Target, an RNHCP domain-containing protein from a Nitrospirota bacterium: MPTIKSGAFVQQCFSSHPLSLNLKTVTPPDRVVMACANCDMRHRLTWRSVITPSGEGTREGADDFGKCVIAHPAEVRISMVDVMNDAVKVRCGECRRTYTFDVSAFETYRKKG

Starting antibody Fv, with each chain numbered sequentially: VH: QVQLVQSGAEVKKPGSSVKVSCKASGGTLLYSLVSWVRQAPGQGLEWMGWISLFTRAANYAQKFQGRVIITADESSNTAYMELNSLKSEDTAVYYCAKLDFLEKYSPSGRSYYIRPIWGQGTMVTVSS VL: DIVLTQTPLSLPVSLGDQASISCRSSQSLLQSNGNSNLHWYLQKPGQSPKLLIYKVSNRESGVPDRFSGSGSGTDFTLKISRVEAEDLGVYFCSQLTLSLPTTFGAGTKLELK

A model of the two together, with the target as the first chain:
């Protein structure tokens, strides 16, 4: 089965069964794969940038995101998907930090096993 | 060019169920979303839900959650909508629509090209 | 949910008149790429809706150039420069995002005086 270049499928998975989406792989500097246990799909997101709240503004968040992924990967979950605006938010339940991704590519493929 | 052909009109009693089919020809539904929309006589359009054949996952409007089941069969290129526990207010024309979320790149970046293709509609009448 | 409010609900015209139909959204439909997924349909009695205009201002193939769409953000307009008999029917605006339920305006009946 092919890899499909469209954000429609991760959007639909998030809308239908957000709790089935789990972090699978992070590939530095700019790529993450989310696995959907409900539909057996993999969603690969490539991002341009990651920001997180800091004081009254925002700052670059890739390092903090990397620390969350290493320390408590099970607490890292998608909290918002808006493919029409190239945006995905990820929240760490342990750190209570939200990461906003500016996504340059959305790809979906079936889990191979 | 893609065409969507729906199953024929149905007359149902209150409390029963209806299952409407939507078959595509001239193209595959596999990479599309199939949306279901209804229109009661003299009323506007009301979205019921959609399904992705690729992921096999469905999403439902809250109003219909628990009463509607949207399914699909990739091998027959057909989507289905089943509405249970029918009431007289479910009397409507039921439409399927094929939605393509094709990504296009332009100088302003990525965009989606959404052009729905509608089925002919299926009249479902609920009366005692 | 995004509420679309159409005005007027009934628009009596004479053939050859200019017609103008408004659609207002309860929240901005403007996306990061500058697009809005706001569409216009015509529905004639006994027929399925027919797409006229997609993404605010783009005419569907086969739609005469007397139809034009405009607007941004929350306010959108469909214009018919010279109404013909085949233009009579009910016009709907619609918004489609993958993140929120699809919604429709209540419709505007274009009818002869």
């Amino acid at each position: 089965m092919p890899t499909i270049k469209s954000g429609a499928f991760v959007q639909q998975c998030f809308s239908s069964h957000p709790l089935s989406l789990n972090l699978k792989t992070v590939t530095p500097p700019d790529r993450v794969v989310m696995a959907c246990a409900n539909c057996d799909m993999r969603h690969r997101l490539t991002w341009r940038s990651v920001i997180t709240p800091s004081g009254e503004g925002t700052r670059e968040g890739a390092d903090d995101f990397g620390k969350c992924v290493i320390a408590h990967p099970a607490e890292v979950r998608i909290s918002m998907v808006d493919v029409m605006n190239d945006a995905v938010k990820v929240r760490c339940g342990e750190c209570r930090r939200t990461y906003t991704f500016d996504v340059s590519a959305f790809e979906t493929y079936r889990k191979k096993g | 060019q893609v065409q969507l052909v729906q199953s024929g009109a149905e007359v149902k009693k209150p409390g029963s169920s209806v299952k409407v089919s939507c078959k595509a020809s001239g193209g595959t539904l596999l990479y599309s979303l199939v949306s279901w929309v209804r229109q009661a006589p003299g009323q506007g359009l009301e979205w019921m839900g959609w399904i992705s054949l690729f992921t096999r996952a469905a999403n439902y409007a809250q109003k219909f959650q628990g009463r509607v089941i949207i399914t699909a069969d990739e091998s027959s290129n057909t989507a289905y909508m089943e509405l249970n526990s029918l009431k007289s207010e479910d009397t409507a024309v039921y439409y399927c629509a094929k939605l393509d979320f094709l990504e296009k790149y332009s100088p302003s970046g990525r965009s989606y090209y959404i052009r729905p293709i509608w089925g002919q509609g299926t009249m479902v009448t609920v009366s005692s | 949910d995004i509420v679309l409010t159409q005005t007027p609900l009934s628009l009596p015209v004479s053939l050859g008149d200019q017609a103008s139909i408004s659609c207002r959204s309860s929240q901005s439909l403007l996306q990061s790429n500058g697009n809005s997924n706001l569409h216009w349909y015509l529905q004639k009695p006994g027929q399925s809706p027919k797409l006229l205009i997609y993404k605010v201002s783009n005419r569907e193939s086969g739609v005469p150039d007397r139809f034009s769409g405009s607007g941004s953000g929350t306010d959108f307009t469909l214009k018919i420069s010279r109404v013909e008999a085949e233009d009579l029917g009910v016009y709907f605006c619609s918004q489609l995002t993958l993140s929120l339920p699809t919604t429709f305006g209540a419709g505007t009946k274009l009818e002869l005086k």

All structures and binding outcomes here are computed predictions, and none has been tested by experiment.

## Round 1: Heavy 55 and 101, light 99

What do heavy T55V (CDR-H2), heavy F101W (CDR-H3) and light S99R (CDR-L3) do together?

Prediction: Computed binding holds about level, and the starting design remains the running best. Light R99 gains a salt bridge to target D82. However, heavy V55 lacks threonine's hydrogen bond to target Q12, and heavy W101 keeps target A8 but loses M84. Gains and losses may cancel.

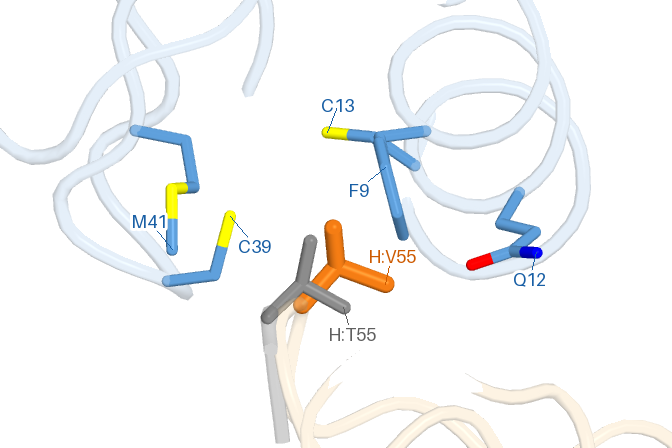
Heavy T55V near target F9, Q12 and C39, with the old side chain gray, the new one orange and target residues blue. Here and below, any dashes link polar atoms that lie close in one sampled model; only those that persist from model to model count as bonds in the text.

## Round 2: Heavy 30, 54 and 59

How does heavy L30Q in CDR-H1 fare alongside heavy F54E and N59Q in CDR-H2?

Prediction: The variant comes out behind. Heavy E54 forms a salt bridge with target R110 but gives up the ring's packing against target I4 and T108, probably a poor trade on this largely nonpolar patch. Heavy Q59 also loses the hydrogen bond to target S16.

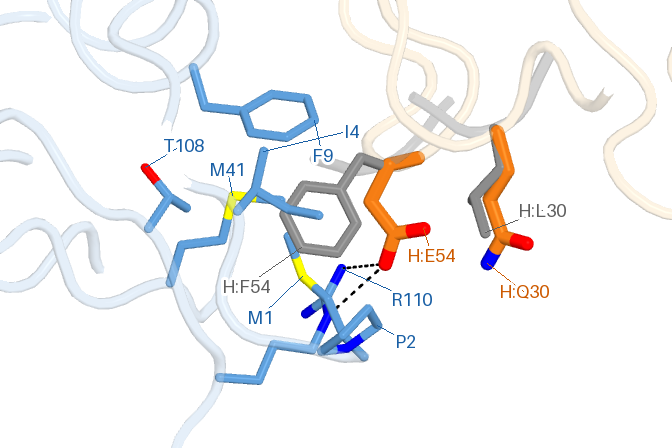
Heavy F54E and L30Q with target I4, F9, M41 and R110.

## Round 3: Heavy 101

What happens with heavy F101G alone?

Prediction: The modelled interface deteriorates sharply, leaving no reliable placement on the target. Phenylalanine rested against target A8 and M84. Glycine removes that hydrophobic contact and may also loosen the loop.

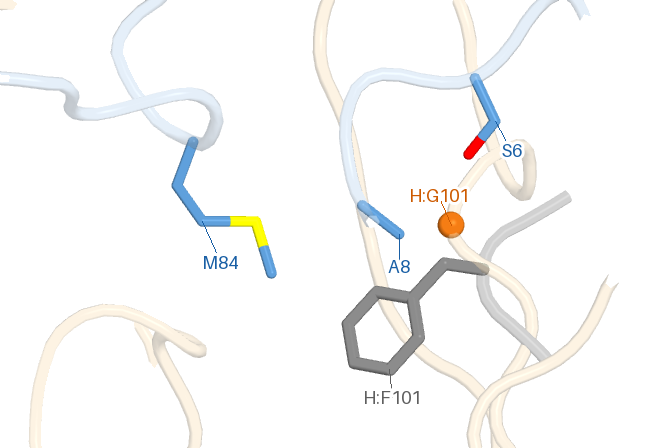
Heavy F101G with target S6, A8 and M84.

## Round 4: Heavy 102

What is the effect of heavy L102R in CDR-H3?

Prediction: The swap is expected to reduce affinity greatly. Neither side chain makes lasting contact with the target, and although heavy N59 loses its hold on target S15, the contacts do not explain so large a drop.

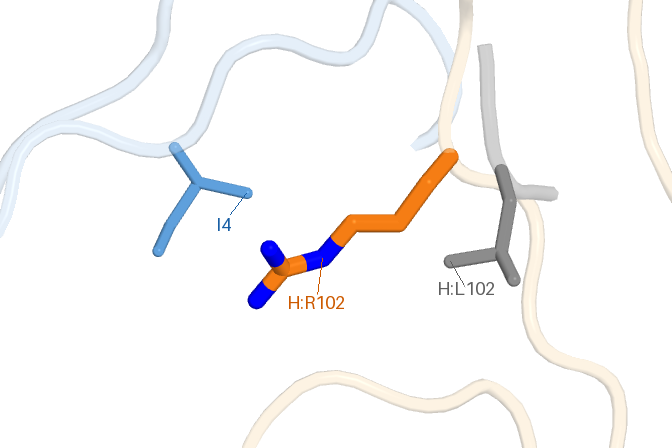
Heavy L102R with target I4.

## Round 5: Heavy 56 and 103, light 32

What follows from heavy R56K (CDR-H2), heavy E103Y (CDR-H3) and light S32V (CDR-L1)?

Prediction: Computed binding goes far down, and the pose becomes uncertain. Previously, heavy R56 sat near the like charge of target R110, heavy E103 touched target S6 and hydrogen-bonded to G7's backbone, and light S32's backbone bonded to target N85. No single swap can be blamed.

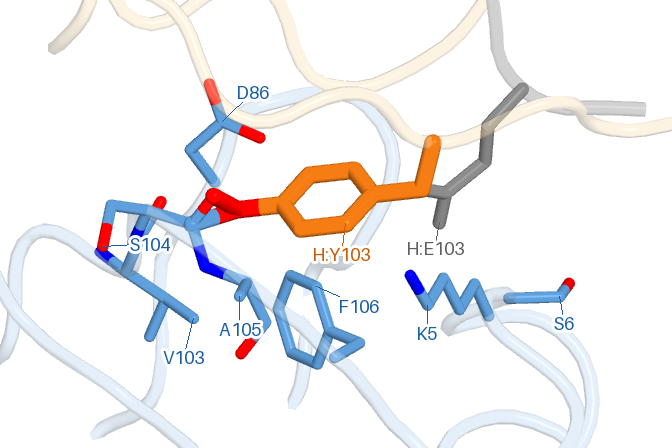
Heavy E103Y with target K5, S6 and D86.

## Round 6: Heavy 53 and 101, light 99

How do heavy L53I (CDR-H2), heavy F101D and light S99N compare with the running best?

Prediction: They come out far behind. Light N99 reaches target Q11, but heavy I53 makes no stable contact and heavy D101 loses target A8 and M84. As in round 3, this nonpolar spot seems to need a hydrophobic side chain.

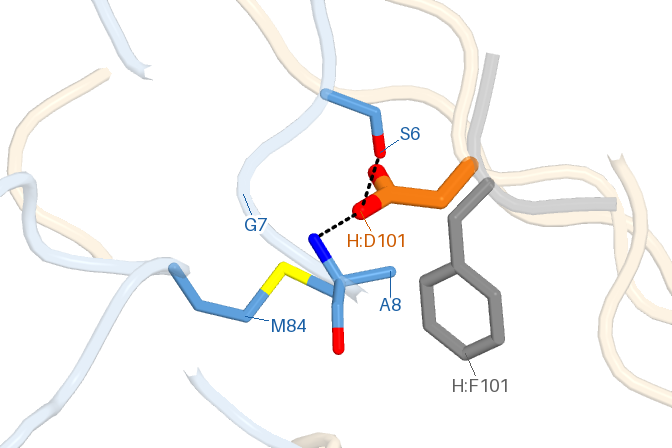
Heavy F101D with target G7, A8 and M84.

## Round 7: Heavy 31, 52 and 55

What do heavy Y31K in CDR-H1 and heavy S52I and T55Y in CDR-H2 change?

Prediction: The modelled interface deteriorates severely, with no dependable pose. Heavy Y31 had packed against target P2 and I4, while the small heavy S52 and T55 lay beside target F9 and Q12. Losing the ring or crowding that space could each be responsible.

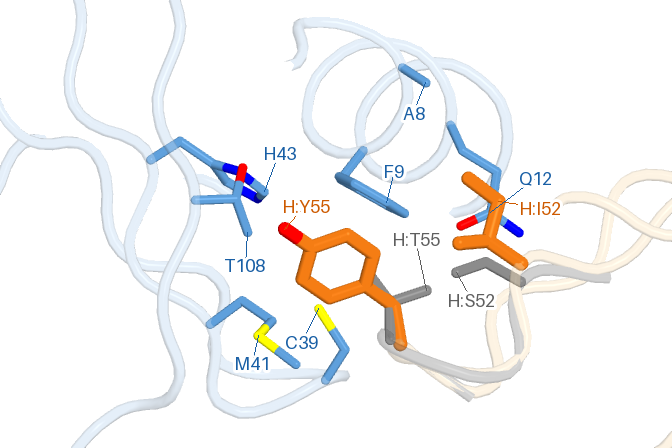
Heavy T55Y and S52I, overlaid on the earlier pose, with target F9, Q12, C39 and M41.

## Round 8: Heavy 30

What does heavy L30F do by itself?

Prediction: Computed binding goes down. Like leucine, the ring only grazes target R110, and heavy F54 loses its packing against that residue. The extra bulk appears to add nothing useful.

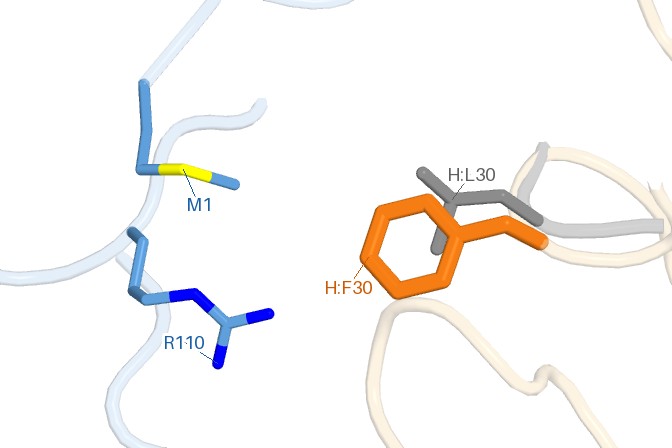
Heavy L30F with target M1 and R110.

## Round 9: Heavy 55, light 31 and 37

How does heavy T55V fare with light Q31R and N37Y in CDR-L1?

Prediction: The trio is expected to enhance affinity and becomes the running best. Light R31 keeps glutamine's contacts with target M84 and N85 and adds a salt bridge to D82. Light Y37 packs against target M84, which asparagine only brushed. Heavy V55 nestles among the nonpolar target F9, C13 and M41. Since T55V also appeared in the level round 1, the light swaps may matter more, though neither is tested alone.

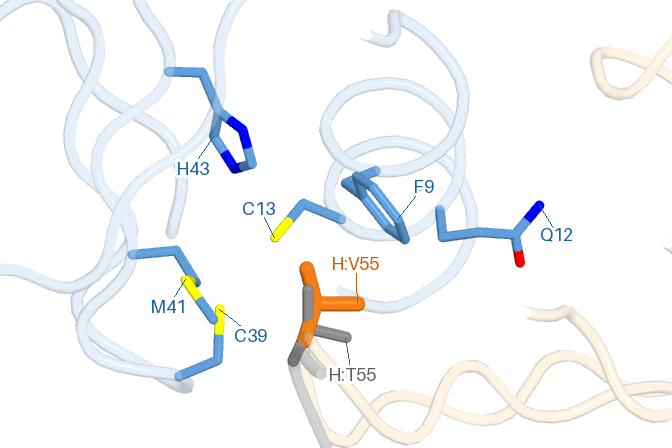
Heavy T55V with target F9, C13 and M41.

## Round 10: Heavy 103

What happens when heavy E103L is added?

Prediction: The design comes out behind the new running best. Glutamate lay against target S6, whereas leucine finds no stable partner, and light-chain contacts around target M84 and N85 rearrange. This exposed edge may suit a polar side chain.

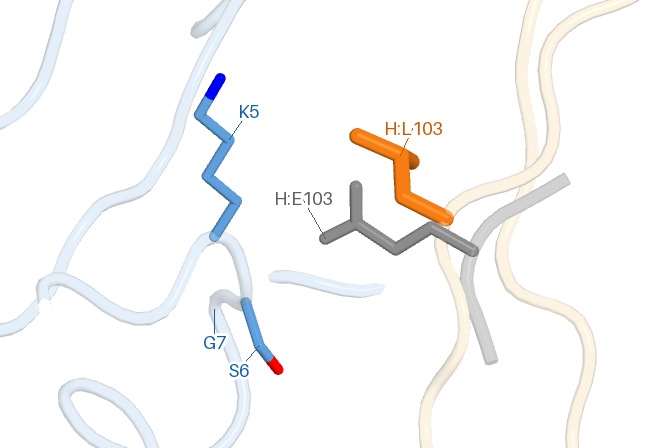
Heavy E103L with target K5, S6 and G7.

## Round 11: Heavy 54 and 55, light 32

What comes of heavy F54Y, heavy V55A and light S32A?

Prediction: Computed binding falls steeply. Heavy Y54 gains target R110 packing but loses M1 and I4, and heavy A55 seems too short to fill the space beside target F9 and M41. Light A32 keeps only its backbone bond to target N85.

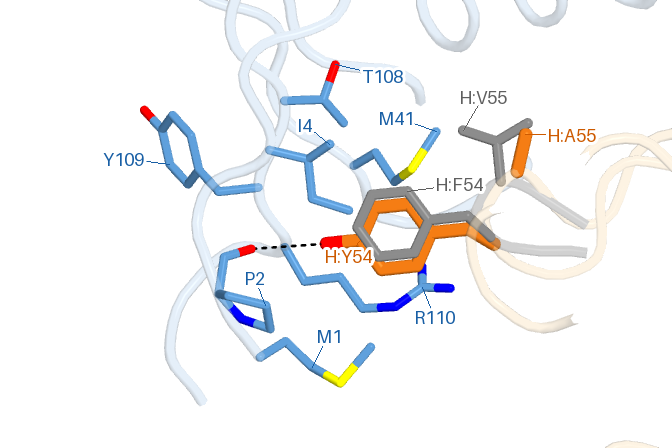
Heavy F54Y and V55A with target M1, I4, M41 and R110.

## Round 12: Heavy 52 and 55, light 37

How does the design respond to heavy S52Y, heavy V55I and light Y37L?

Prediction: It comes out far behind, without a credible pose. The replaced residues packed against target Q12, the F9 patch and M84, respectively. As in round 7, enlarging heavy 52 and 55 together may overcrowd the site, though the lost light-chain ring could also contribute.

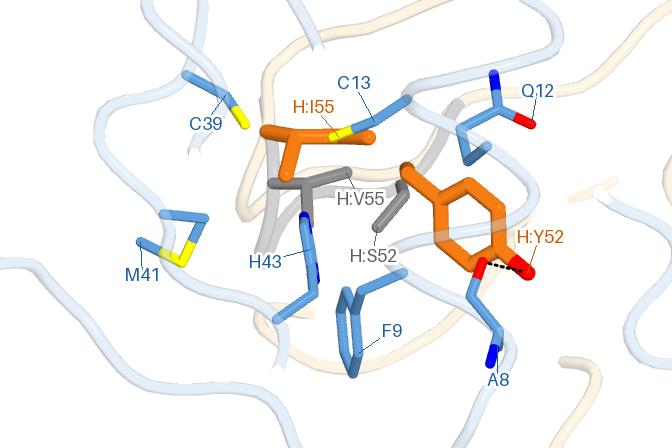
Heavy V55I and S52Y with target F9, Q12, C13 and M41.

## Round 13: Heavy 54, light 96 and 98

What does heavy F54Y do with light L96G and L98I in CDR-L3?

Prediction: The set is expected to reduce affinity substantially. Heavy Y54 loses target M1 and T108, and light G96 drops a faint contact with target M84. Light I98 adds target Q11 and V83 to A8 and M84, so contacts explain the drop only partly. Both F54Y variants fare poorly, but neither isolates that swap.

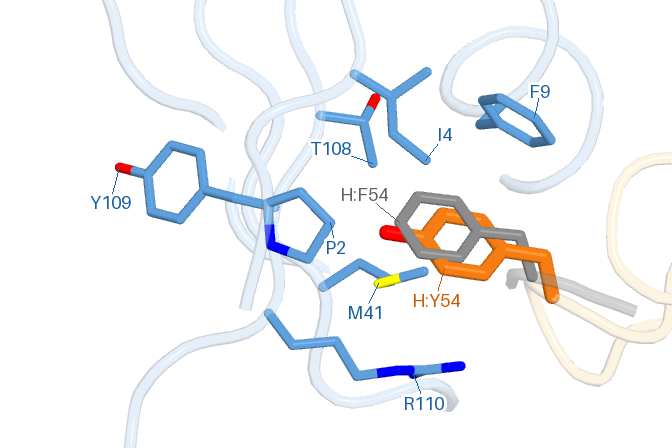
Heavy F54Y with target I4, F9, M41 and T108.

## Round 14: Light 32

What difference does light S32L make?

Prediction: The modelled interface is about as good as before, and the running best stands. Leucine replaces serine's side-chain hydrogen bonds to target N85 with packing, while the backbone bond persists. The hydroxyl therefore seems dispensable.

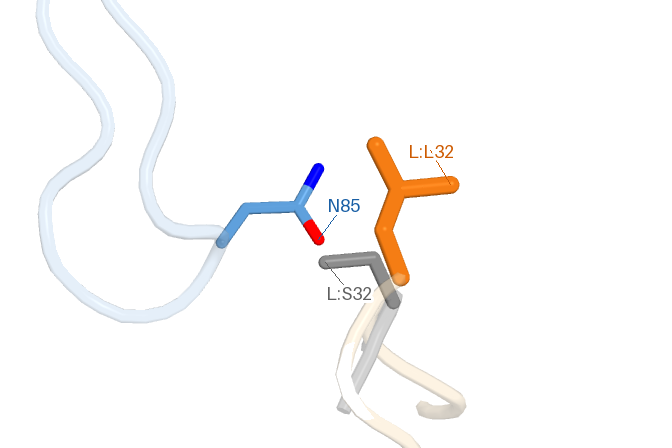
Light S32L with target N85.

## Round 15: Heavy 58

What results from heavy A58I in CDR-H2?

Prediction: Computed binding goes up, and the swap joins the running best. Both residues bond to target S16 through their backbone, so the benefit is probably indirect. Nearby, heavy R56 gains a salt bridge to target D40, and heavy S52 takes over from heavy W50 in hydrogen-bonding to target Q12.

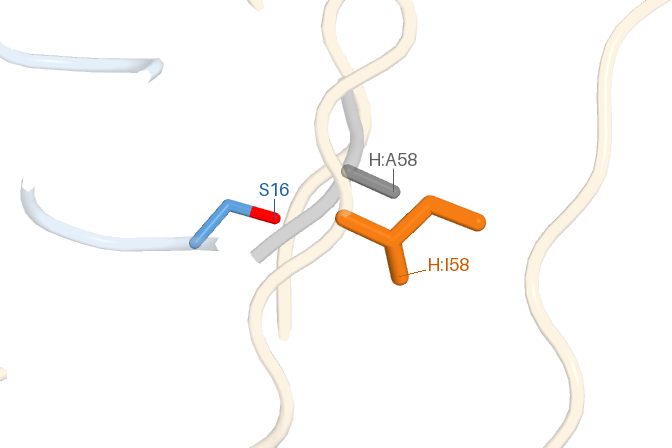
Heavy A58I with target S16.

## Round 16: Heavy 101, light 32 and 100

How do heavy F101L, light S32Y and light L100P (CDR-L3) fare together?

Prediction: The modelled interface improves, and all three are kept. Heavy L101 loses target V83 but still covers A8 and M84, and light Y32 preserves the backbone bond to target N85. Light P100 packs against target S15, where leucine made no lasting contact. The credit cannot be divided among them.

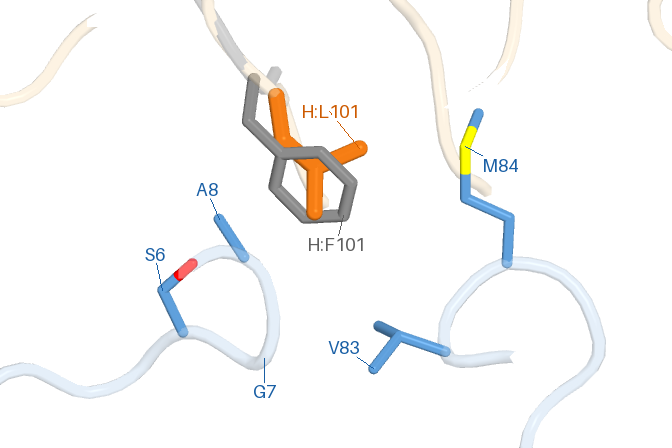
Heavy F101L with target A8, V83 and M84.

## What this target wants

The best design carries heavy T55V, A58I and F101L with light Q31R, S32Y, N37Y and L100P. It comes out far ahead of the start in the prediction, with a confidently modelled interface.

Its sequence: VH: QVQLVQSGAEVKKPGSSVKVSCKASGGTLLYSLVSWVRQAPGQGLEWMGWISLFVRAINYAQKFQGRVIITADESSNTAYMELNSLKSEDTAVYYCAKLDLLEKYSPSGRSYYIRPIWGQGTMVTVSS VL: DIVLTQTPLSLPVSLGDQASISCRSSQSLLRYNGNSYLHWYLQKPGQSPKLLIYKVSNRESGVPDRFSGSGSGTDFTLKISRVEAEDLGVYFCSQLTLSPPTTFGAGTKLELK

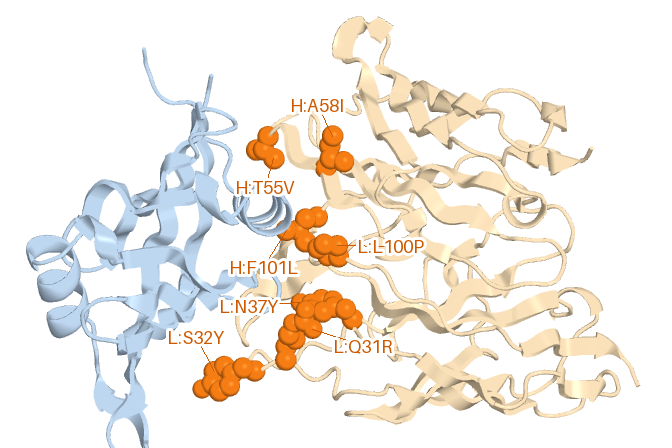
The final complex, with the target pale blue, the binder pale orange and side chains that differ from the start as orange spheres.

The predictions favor hydrophobic cover on two patches. Around target I4, F9 and M41, they favor tyrosine at heavy 31, phenylalanine at heavy 54 and a compact valine or threonine at heavy 55. Around target A8 and M84, they favor leucine or phenylalanine at heavy 101, supported by light Y37 and L98 and heavy Y112.

Polar contacts frame these patches: light R31 pairs with target D82, heavy R56 with target D40, and heavy S52 with target Q12. Heavy I58 and N59 and light P100 meet target S15 and S16. Light 32 holds target N85 through its backbone and accepts several side chains.

The predictions argue against glycine or aspartate at heavy 101, arginine at heavy 102, leucine at heavy 103 and phenylalanine at heavy 30. More tentatively, since these swaps came only in groups, they also disfavor replacing heavy F54, shrinking heavy 55 to alanine, or enlarging heavy 52 and 55 together.